# Reading a minibinder interface with protein-glutamate methylesterase

The target is protein-glutamate methylesterase, or possibly one domain of it.

Target sequence: MKPELIIIGGSAGAFSTILSILNHLDKDINIPIVIVLHRLKNTTSSFEAILQKNTHYSVKEIEDKEKIQKSFIYTAPSDYHLLLEEDFCFSLDVSEMVNFSRPSIDVTFESFSTILKEKCCGILLSGSNHDGANGLKIMAENNGKTIIQDCNEAEFDIMPKAAKTICNKHQELNTTNIINTLNNEYR

The binder is a helical miniprotein of 66 residues.

Starting sequence: SHGLGLSDELFEYVMNFLREFVKLDLENGNSITPEDSKQLVEVTMDFFGFTERDAEVILEMVLAEQ

Structure prediction before any mutation:
């Protein structure tokens, strides 16, 4: 059965926004969430521990070939591209960097929206490069729900602005309105 | 200058990243424990490639603001 899923992408400027979103999600929400952040290393589970402090979800790093489950927040590990397979399992791929990044947000947005279509929601937050913009456009073309962080709010607006520049279908929302939208849509 | 060999932009970004975590933790009625400090140092190292010493220095600056 095709799952419903939220994917949140960003770079270093996105972490505080992610914490705020997770801390304010209604406790009745259980739609699985995937987080793709640019991170240089993946040497500890401390990132997942910090996220876990701020949510009712179970937080874990993605394992290759793992099936998507409700009530989980999944983090994409460094040094792999995160893909979704036709059987709705995660796949970790060691192919070349995209947009100087691995994981690349573009790769994940494109892969997940190709499989899930209208069942996925992509959220692109603060970042200092253009990664994620093309993938979010493809997600919109696949009838997925697409949100970018308000470019005036984002700590580094290059990432959401890049998405806005190449596609006019995204909802541009500040953090408070992202939270309200998710709580209204998925409660 | 902050003396860490970083651009001012990256330094301010990392300061703001840590400030927001501390702010949310305090708003939830929590205190910053030694374990929290260790986790924040480790995340700073993983996300930004800092040495442990540099991450500790930046976190100390943030905590001193409290």
């Amino acid at each position: 059965m095709k799952p419903e899923l939220i994917i949140i992408g960003g770079s270093a400027g996105a972490f505080s926004t992610i914490l705020s979103i997770l801390n304010h999600l209604d406790k009745d929400i259980n739609i699985p969430i995937v987080i793709v952040l640019h991170r240089l290393k993946n040497t500890t589970s401390s990132f997942e521990a910090i996220l876990q402090k701020n949510t009712h979800y179970s937080v874990k790093e993605i394992e290759d070939k793992e099936k998507i489950q409700k009530s989980f927040i999944y983090t994409a590990p460094s040094d792999y591209h995160l893909l979704l397979e036709e059987d709705f399992c995660f796949s970790l791929d060691v192919s070349e960097m995209v947009n100087f990044s691995r994981p690349s947000i573009d790769v994940t947005f494109e892969s997940f929206s190709t499989i899930l279509k209208e069942k996925c929601c992509g959220i692109l937050l603060s970042g200092s490069n253009h990664d994620g913009a093309n993938g979010l456009k493809i997600m919109a073309e696949n009838n997925g729900k697409t949100i970018i962080q308000d470019c005036n709010e984002a700590e580094f607006d290059i990432m959401p602005k890049a998405a806005k520049t190449i596609c006019n279908k995204h909802q541009e929302l500040n953090t408070t309105n992202i939270i309200n939208t998710l709580n209204n849509e998925y409660r | 200058s902050h003396g860490l060999g970083l651009s001012d932009e990256l330094f301010e970004y990392v300061m703001n990243f840590l400030r927001e975590f501390v702010k949310l933790d305090l708003e939830n009625g929590n205190s910053i424990t030694p374990e929290d400090s260790k986790q924040l140092v480790e995340v700073t190292m993983d996300f930004f490639g800092f040495t442990e010493r540099d991450a500790e220095v930046i976190l100390e600056m943030v905590l001193a603001e409290q």

The site on the target includes the nonpolar residues Ala12, Phe15, Leu19, Leu37, Phe47 and Ile50. Around them lie Asn23, Lys53 and Asn54, a loop from His38 to Thr44, and another loop carrying Glu155 and Phe156. The binder faces this surface with its first two helices.

All structures and binding outcomes here are computed predictions, and none comes from an assay. Each round makes substitutions in the binder and compares the variant with the baseline, the best design so far. Substitutions are carried forward only when they improve on it.

## The nonpolar patch

Q: Round 1 makes F48R in helix 2, where the binder's Phe48 rests against target Ala12. Is the variant predicted to be a stronger binder?

A: No, it is predicted to be far weaker, and it has no reliable placement on the target. Arginine probably brings a charge to a spot that cannot compensate for it.

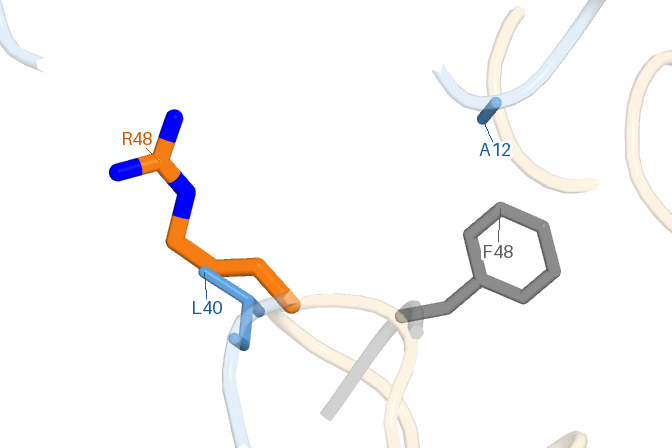
F48R laid onto the earlier design's pose near target Ala12 and Leu40, with the old side chain gray, the new one orange and target residues blue. These views use one predicted model apiece and draw its polar contacts as dashes; the text counts only contacts that most of the models share.

Q: Round 2 makes V43L in helix 2, where the valine touches target Phe15, Ser46, Phe47 and Ile50. Should we expect a gain of binding?

A: No, we should expect a loss. The bound arrangement is uncertain, but the space may suit compact valine better than the longer leucine.

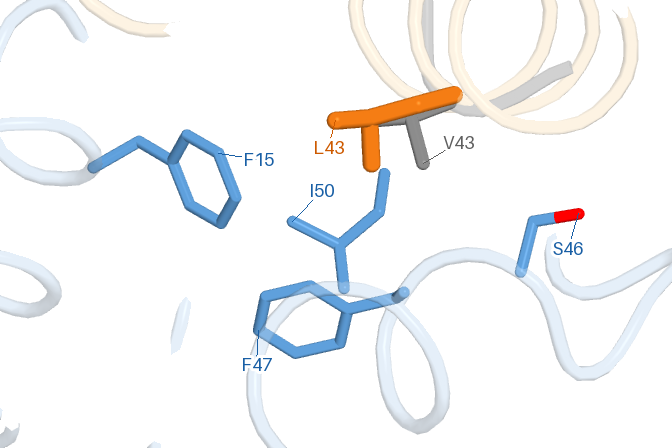
V43L with target Phe15, Ser46, Phe47 and Ile50.

## Along helix 1

Q: Round 3 pairs E20K with L24I. The binder's Glu20 lies against target Ser16, and its Leu24 against target Leu19. Would the predictions prefer this variant to the baseline?

A: Yes, it is predicted to bind better, and both substitutions enter the baseline. Lys20 keeps the old contact and forms a salt bridge with target Glu155, while Ile24 touches target Ser16 and Leu19. Swapping a like charge for an opposite one near Glu155 plausibly helps, though the credit belongs to the pair.

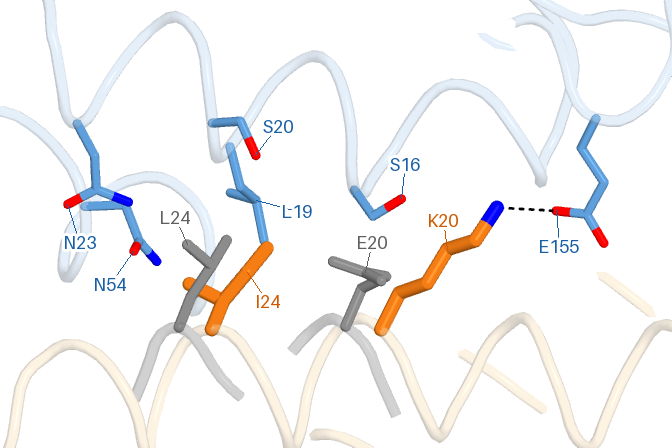
E20K and L24I with target Ser16, Leu19 and Glu155.

Q: Round 4 combines N28F and F48M. The binder's Asn28, late in helix 1, only grazes target Asn23 and Asn54, while its Phe48 meets target Ala12. Is the variant expected to hold on as well as before?

A: No, its predicted hold is much weaker, with no dependable bound structure. A ring may be ill suited to those polar neighbors, methionine may be a poor stand-in for phenylalanine, or both.

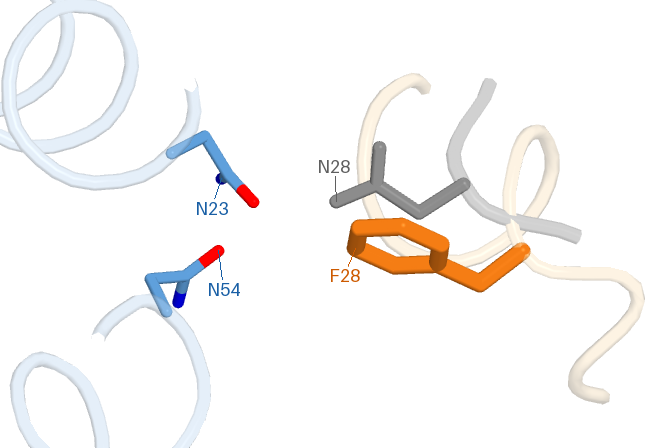
N28F with target Asn23 and Asn54.

## The central pocket and the polar rim

Q: Round 5 makes F47L. The binder's Phe47, in helix 2, nestles among target Ala12, Phe15, Leu37, His38, Arg39 and the target's own Phe47. Is the modelled variant a stronger binder?

A: No, it is computed to be far weaker, and its position is unresolved. Leucine is also nonpolar, so the pocket probably depends on the ring's size and flat shape.

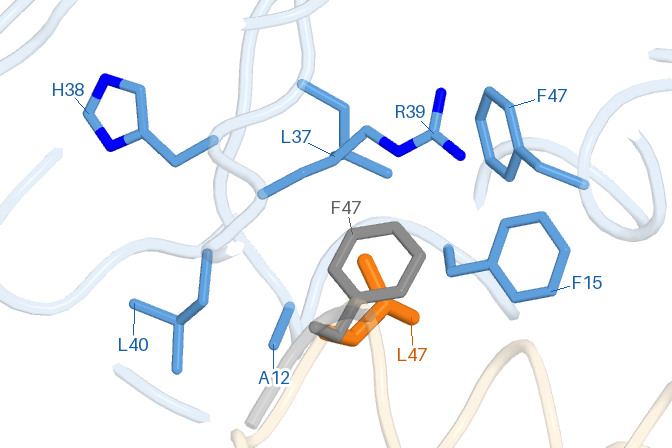
F47L among target Phe15, Leu37, His38, Arg39 and Phe47.

Q: Round 6 makes N28K, replacing the asparagine that brushes target Asn23 and Asn54. Should this count as a predicted gain of binding?

A: Yes, a large one, and Lys28 joins the baseline. It forms hydrogen bonds with target Asn54 and the backbone of target Lys53. Lysine's length likely carries a donor to partners that asparagine cannot easily reach.

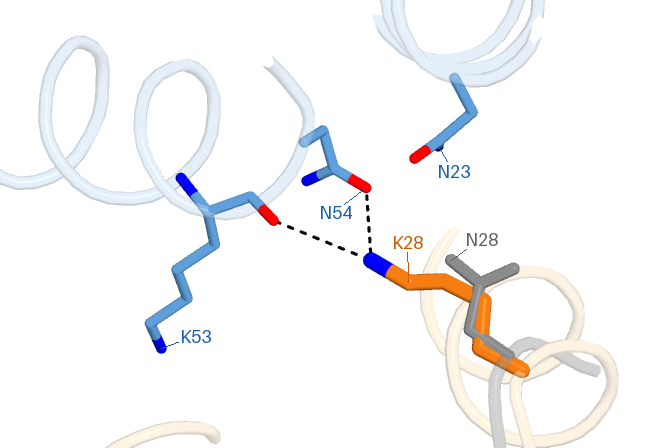
N28K with target Asn23, Lys53 and Asn54.

Q: Round 7 makes V43L in this new baseline, where the valine contacts target Ser46, Phe47 and Ile50. Would the predictions prefer the variant?

A: No, the baseline is predicted to bind far better. Leu43 reaches target Phe15 but leaves Ser46. The binder's Phe17 loses target Phe15, and contacts with the target loop rearrange, suggesting that the extra bulk displaces its neighbors.

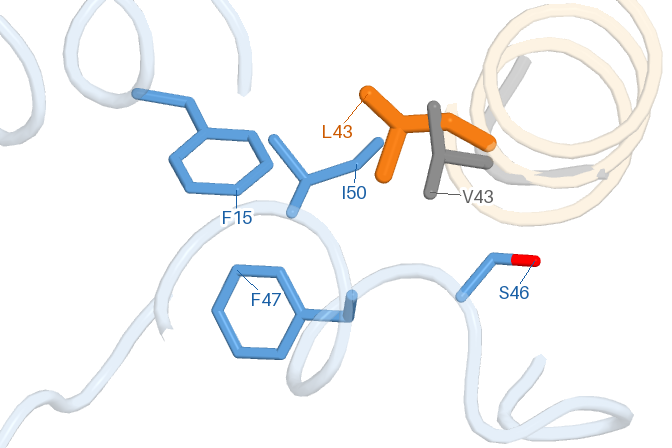
V43L beside target Phe15, Ser46, Phe47 and Ile50.

Q: Round 8 joins I24V and F47P. The isoleucine touches target Ser16 and Leu19, and the phenylalanine fills the pocket by target Leu37. Does the modelled variant hold on as well as before?

A: No, it is predicted to hold far less well, and no trustworthy complex emerges. Proline removes the ring and tends to disrupt helices, making it the likelier cause, although the smaller valine may contribute.

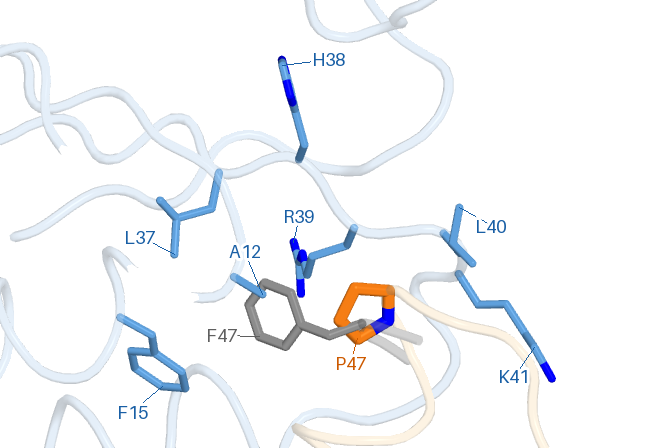
F47P laid onto the earlier design's pose, with target Phe15, Leu37, His38 and Arg39.

Q: Round 9 makes F17I and K28L in helix 1. The phenylalanine lies on target Ala12 and Phe15, and the lysine bonds to target Lys53 and Asn54. Is stronger binding predicted?

A: No, predicted binding is much weaker. Ile17 touches target Gly13 instead, and Leu28 merely skims target Asn23 and Asn54. Lost aromatic packing and lost hydrogen bonds could both matter.

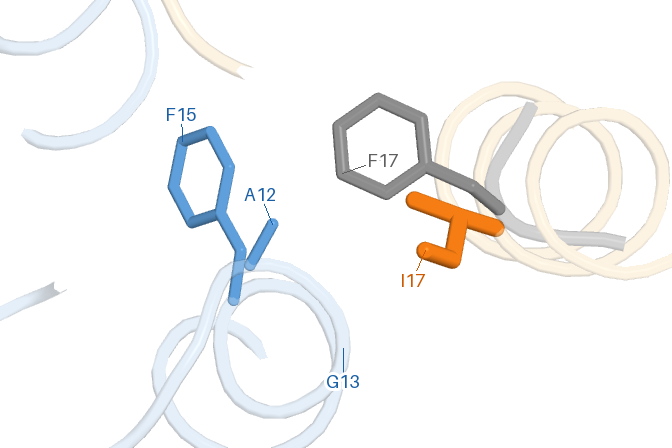
F17I with target Ala12, Gly13 and Phe15.

## The target's loops

Q: Round 10 combines Y13T in helix 1 with D46I in helix 2. The tyrosine touches target Phe156 and hydrogen-bonds to the backbone of target Gly13. The aspartate lies along the target loop, hydrogen-bonding to Lys41 and Leu40 through its backbone, and also to Thr43 and Thr44. Should we expect a gain of binding?

A: No, the prediction is a loss. Thr13 keeps only target Phe156. Ile46 leans on the loop and retains the backbone bond to target Leu40, but the other bonds disappear. Nonpolar contact probably cannot replace the hydrogen bonds lost at these positions.

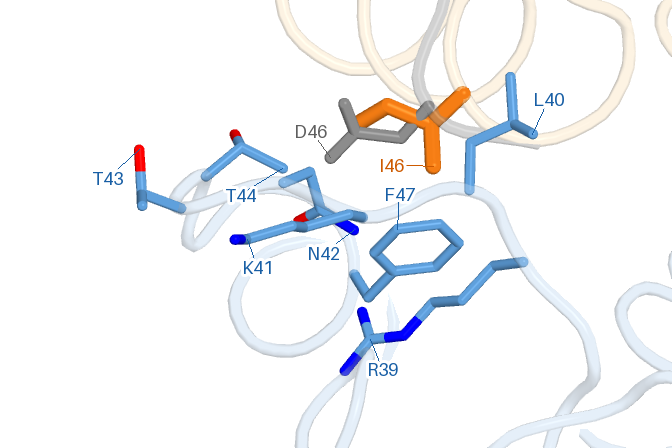
D46I beside the target loop from Arg39 to Thr44.

Q: Round 11 makes Y13L and F48D, replacing the tyrosine by target Gly13 and Phe156 and the phenylalanine on target Ala12. Would the predictions favor this variant over the baseline?

A: No, they strongly favor the baseline, and the variant cannot be placed with confidence. Together with F48R, this suggests that position 48 dislikes either charge, though Y13L may share the blame.

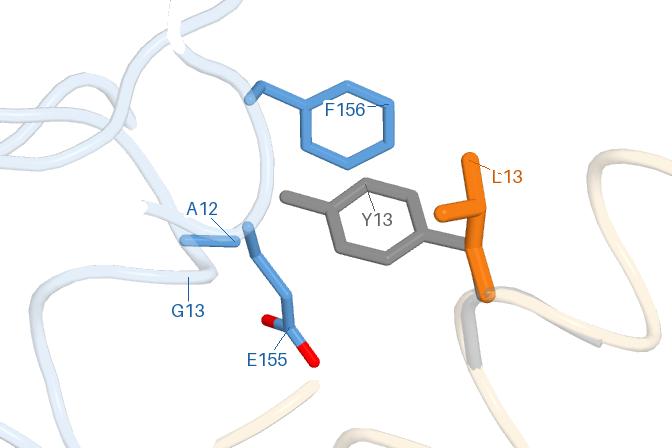
Y13L laid onto the earlier design's pose, with target Gly13, Glu155 and Phe156.

Q: Round 12 pairs E42K with F47V. The glutamate, in helix 2, hydrogen-bonds to target Thr44 and Ser46, and the phenylalanine occupies the central pocket. Is the variant expected to hold on as well?

A: No, its computed hold is far weaker, and its placement is unclear. Valine probably underfills the pocket, while lysine's side chain cannot accept hydrogen bonds as glutamate's does.

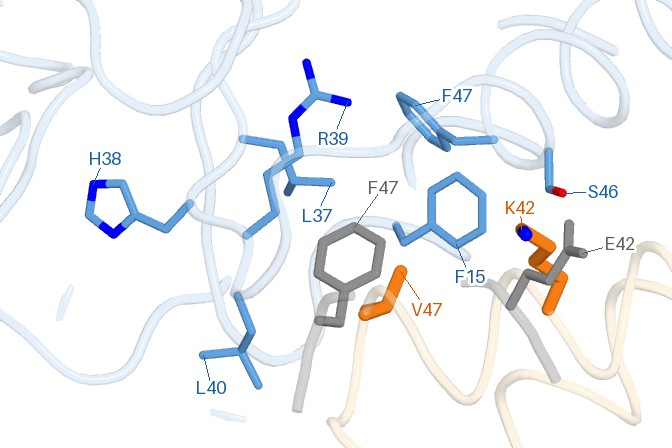
E42K and F47V with target Phe15, Leu37, Ser46 and Phe47.

Q: Round 13 makes K28M and D46K. The original lysine bonds to target Lys53 and Asn54, and the aspartate to the loop around target Thr43. Is this a stronger binder in the predictions?

A: No, it is predicted to be much weaker, without a reliable bound structure. Methionine lacks lysine's donor group, and a positive charge at position 46 may be repelled by target Arg39 and Lys41.

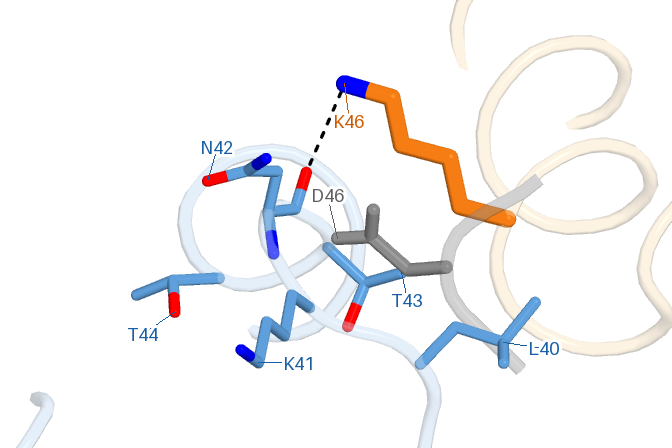
D46K beside the target loop from Leu40 to Thr44.

## The helix faces and their surroundings

Q: Round 14 makes Y13E and F21L in helix 1. The tyrosine meets target Gly13 and Phe156, and the phenylalanine meets target Phe15, Leu19 and Ile50. Should we expect a gain of binding?

A: Yes, the predicted gain is large, and both substitutions enter the baseline. Glu13 touches target Phe156 without the bond to Gly13, and Leu21 sits against target Phe15 and Ser16. These contacts do not explain the gain, and neither substitution can be credited alone.

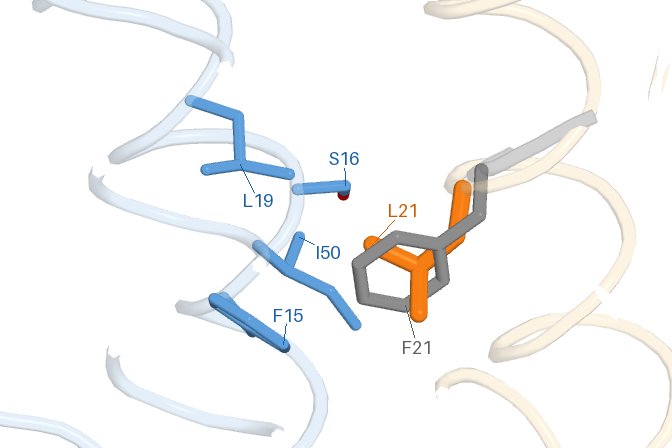
F21L with target Phe15, Ser16, Leu19 and Ile50.

Q: Round 15 combines D25E in helix 1 with D54Q in helix 3. Neither aspartate has a lasting target contact in the baseline. Would the predictions prefer the variant?

A: No, predicted binding is about equal, so the baseline stays. The new residues also lack steady contacts, which probably explains the tie. The binder's Lys28 loses a hydrogen bond it makes to target Asn23 in the baseline, at no evident cost.

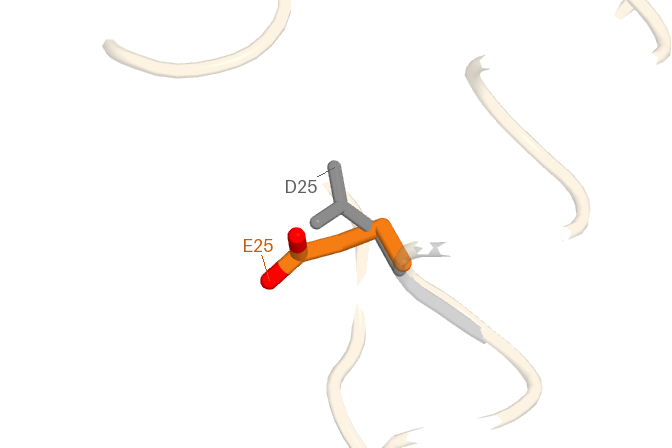
D25E, with no target residue close enough to be drawn.

Q: Round 16 makes E42I and F47W, replacing the glutamate bonded to target Thr44 and Ser46 and the ring in the central pocket. Does the modelled variant hold on as well as before?

A: No, its predicted hold is far weaker. Ile42 touches target Ser46 without bonding to it. Trp47 keeps target Phe15, Leu37 and Arg39 but loses Ala12, His38 and Phe47. Contacts shift elsewhere too, including a new salt bridge from binder Asp25 to target Lys53. Tryptophan may be too large to seat properly, though the lost bonds at position 42 could also count.

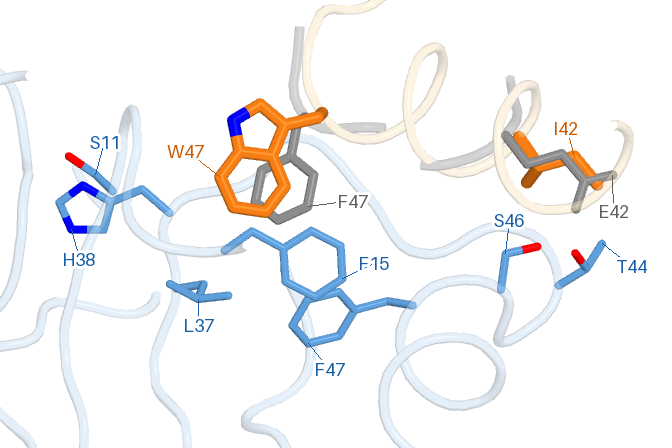
E42I and F47W with target Phe15, Leu37, Thr44 and Ser46.

Q: Round 17 makes H2N in the binder's opening loop and L10K in helix 1. Neither original residue consistently touches the target. Is stronger binding predicted?

A: No, the variant is predicted to bind about as well, and the baseline stands. Asn2 and Lys10 find no steady partner either, so these positions likely contribute little to the interface.

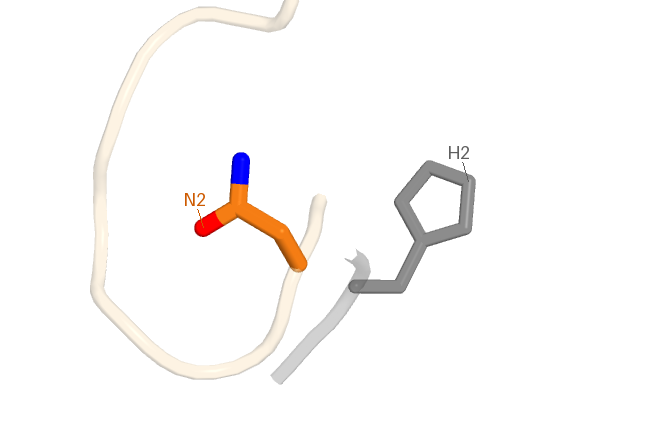
H2N, with no target residue near enough to be shown.

Q: Round 18 pairs E42T with D46N. The glutamate bonds to target Thr44 and Ser46, and the aspartate runs along the target loop from Leu40 to Thr44. Should this count as a predicted gain of binding?

A: No, it is a predicted loss. Thr42 simply rests on target Ser46. Asn46 keeps the bonds to target Leu40, Lys41 and Thr43 but lets go of Asn42 and Thr44. Threonine may be too short, and removing negative charge near a positively charged loop may also hurt.

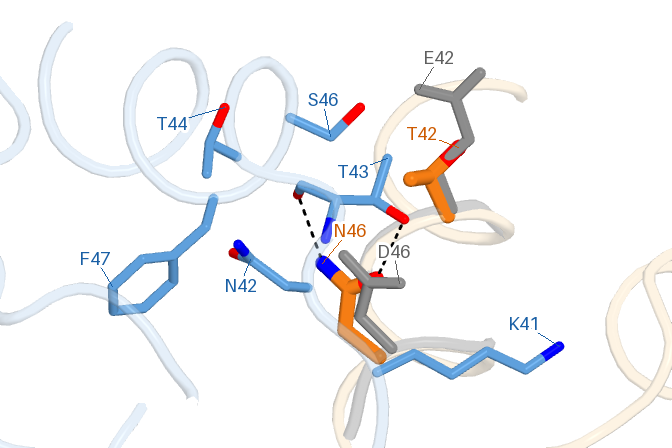
E42T and D46N with target Lys41, Asn42, Thr43, Thr44 and Ser46.

## The whole interface

The best design carries Y13E, E20K, F21L, L24I and N28K. It is predicted to bind far better than the start, and its interface is modelled with confidence.

Final sequence: SHGLGLSDELFEEVMNFLRKLVKIDLEKGNSITPEDSKQLVEVTMDFFGFTERDAEVILEMVLAEQ

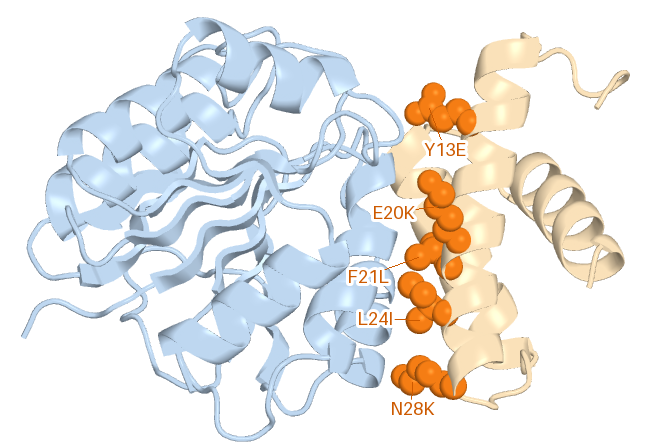
The whole final complex, with the target pale blue, the binder pale orange and side chains that differ from the start as orange spheres.

At the center, the predictions favor closely fitted nonpolar side chains on the binder: phenylalanine at 47 in the pocket by target Leu37, and valine at 43 against target Ile50. They also favor phenylalanine at 48 and, less certainly, at 17, both beside target Ala12.

At the rim, they favor polar side chains that reach their partners. Binder Lys28, bonding to target Asn23, Lys53 and Asn54, has the clearest support. Binder Glu42 and Asp46 appear to suit the loop around target Thr44, though neither is changed alone. The binder's Lys20 with Ile24, and Glu13 with Leu21, are favored as pairs. Its Asp36 and Gln39 engage target Lys53 but are never varied.

The predictions argue against shrinking or enlarging the ring at 47, lengthening the side chain at 43, placing charge at 48, and putting nonpolar residues at the hydrogen-bonding positions 28, 42 and 46.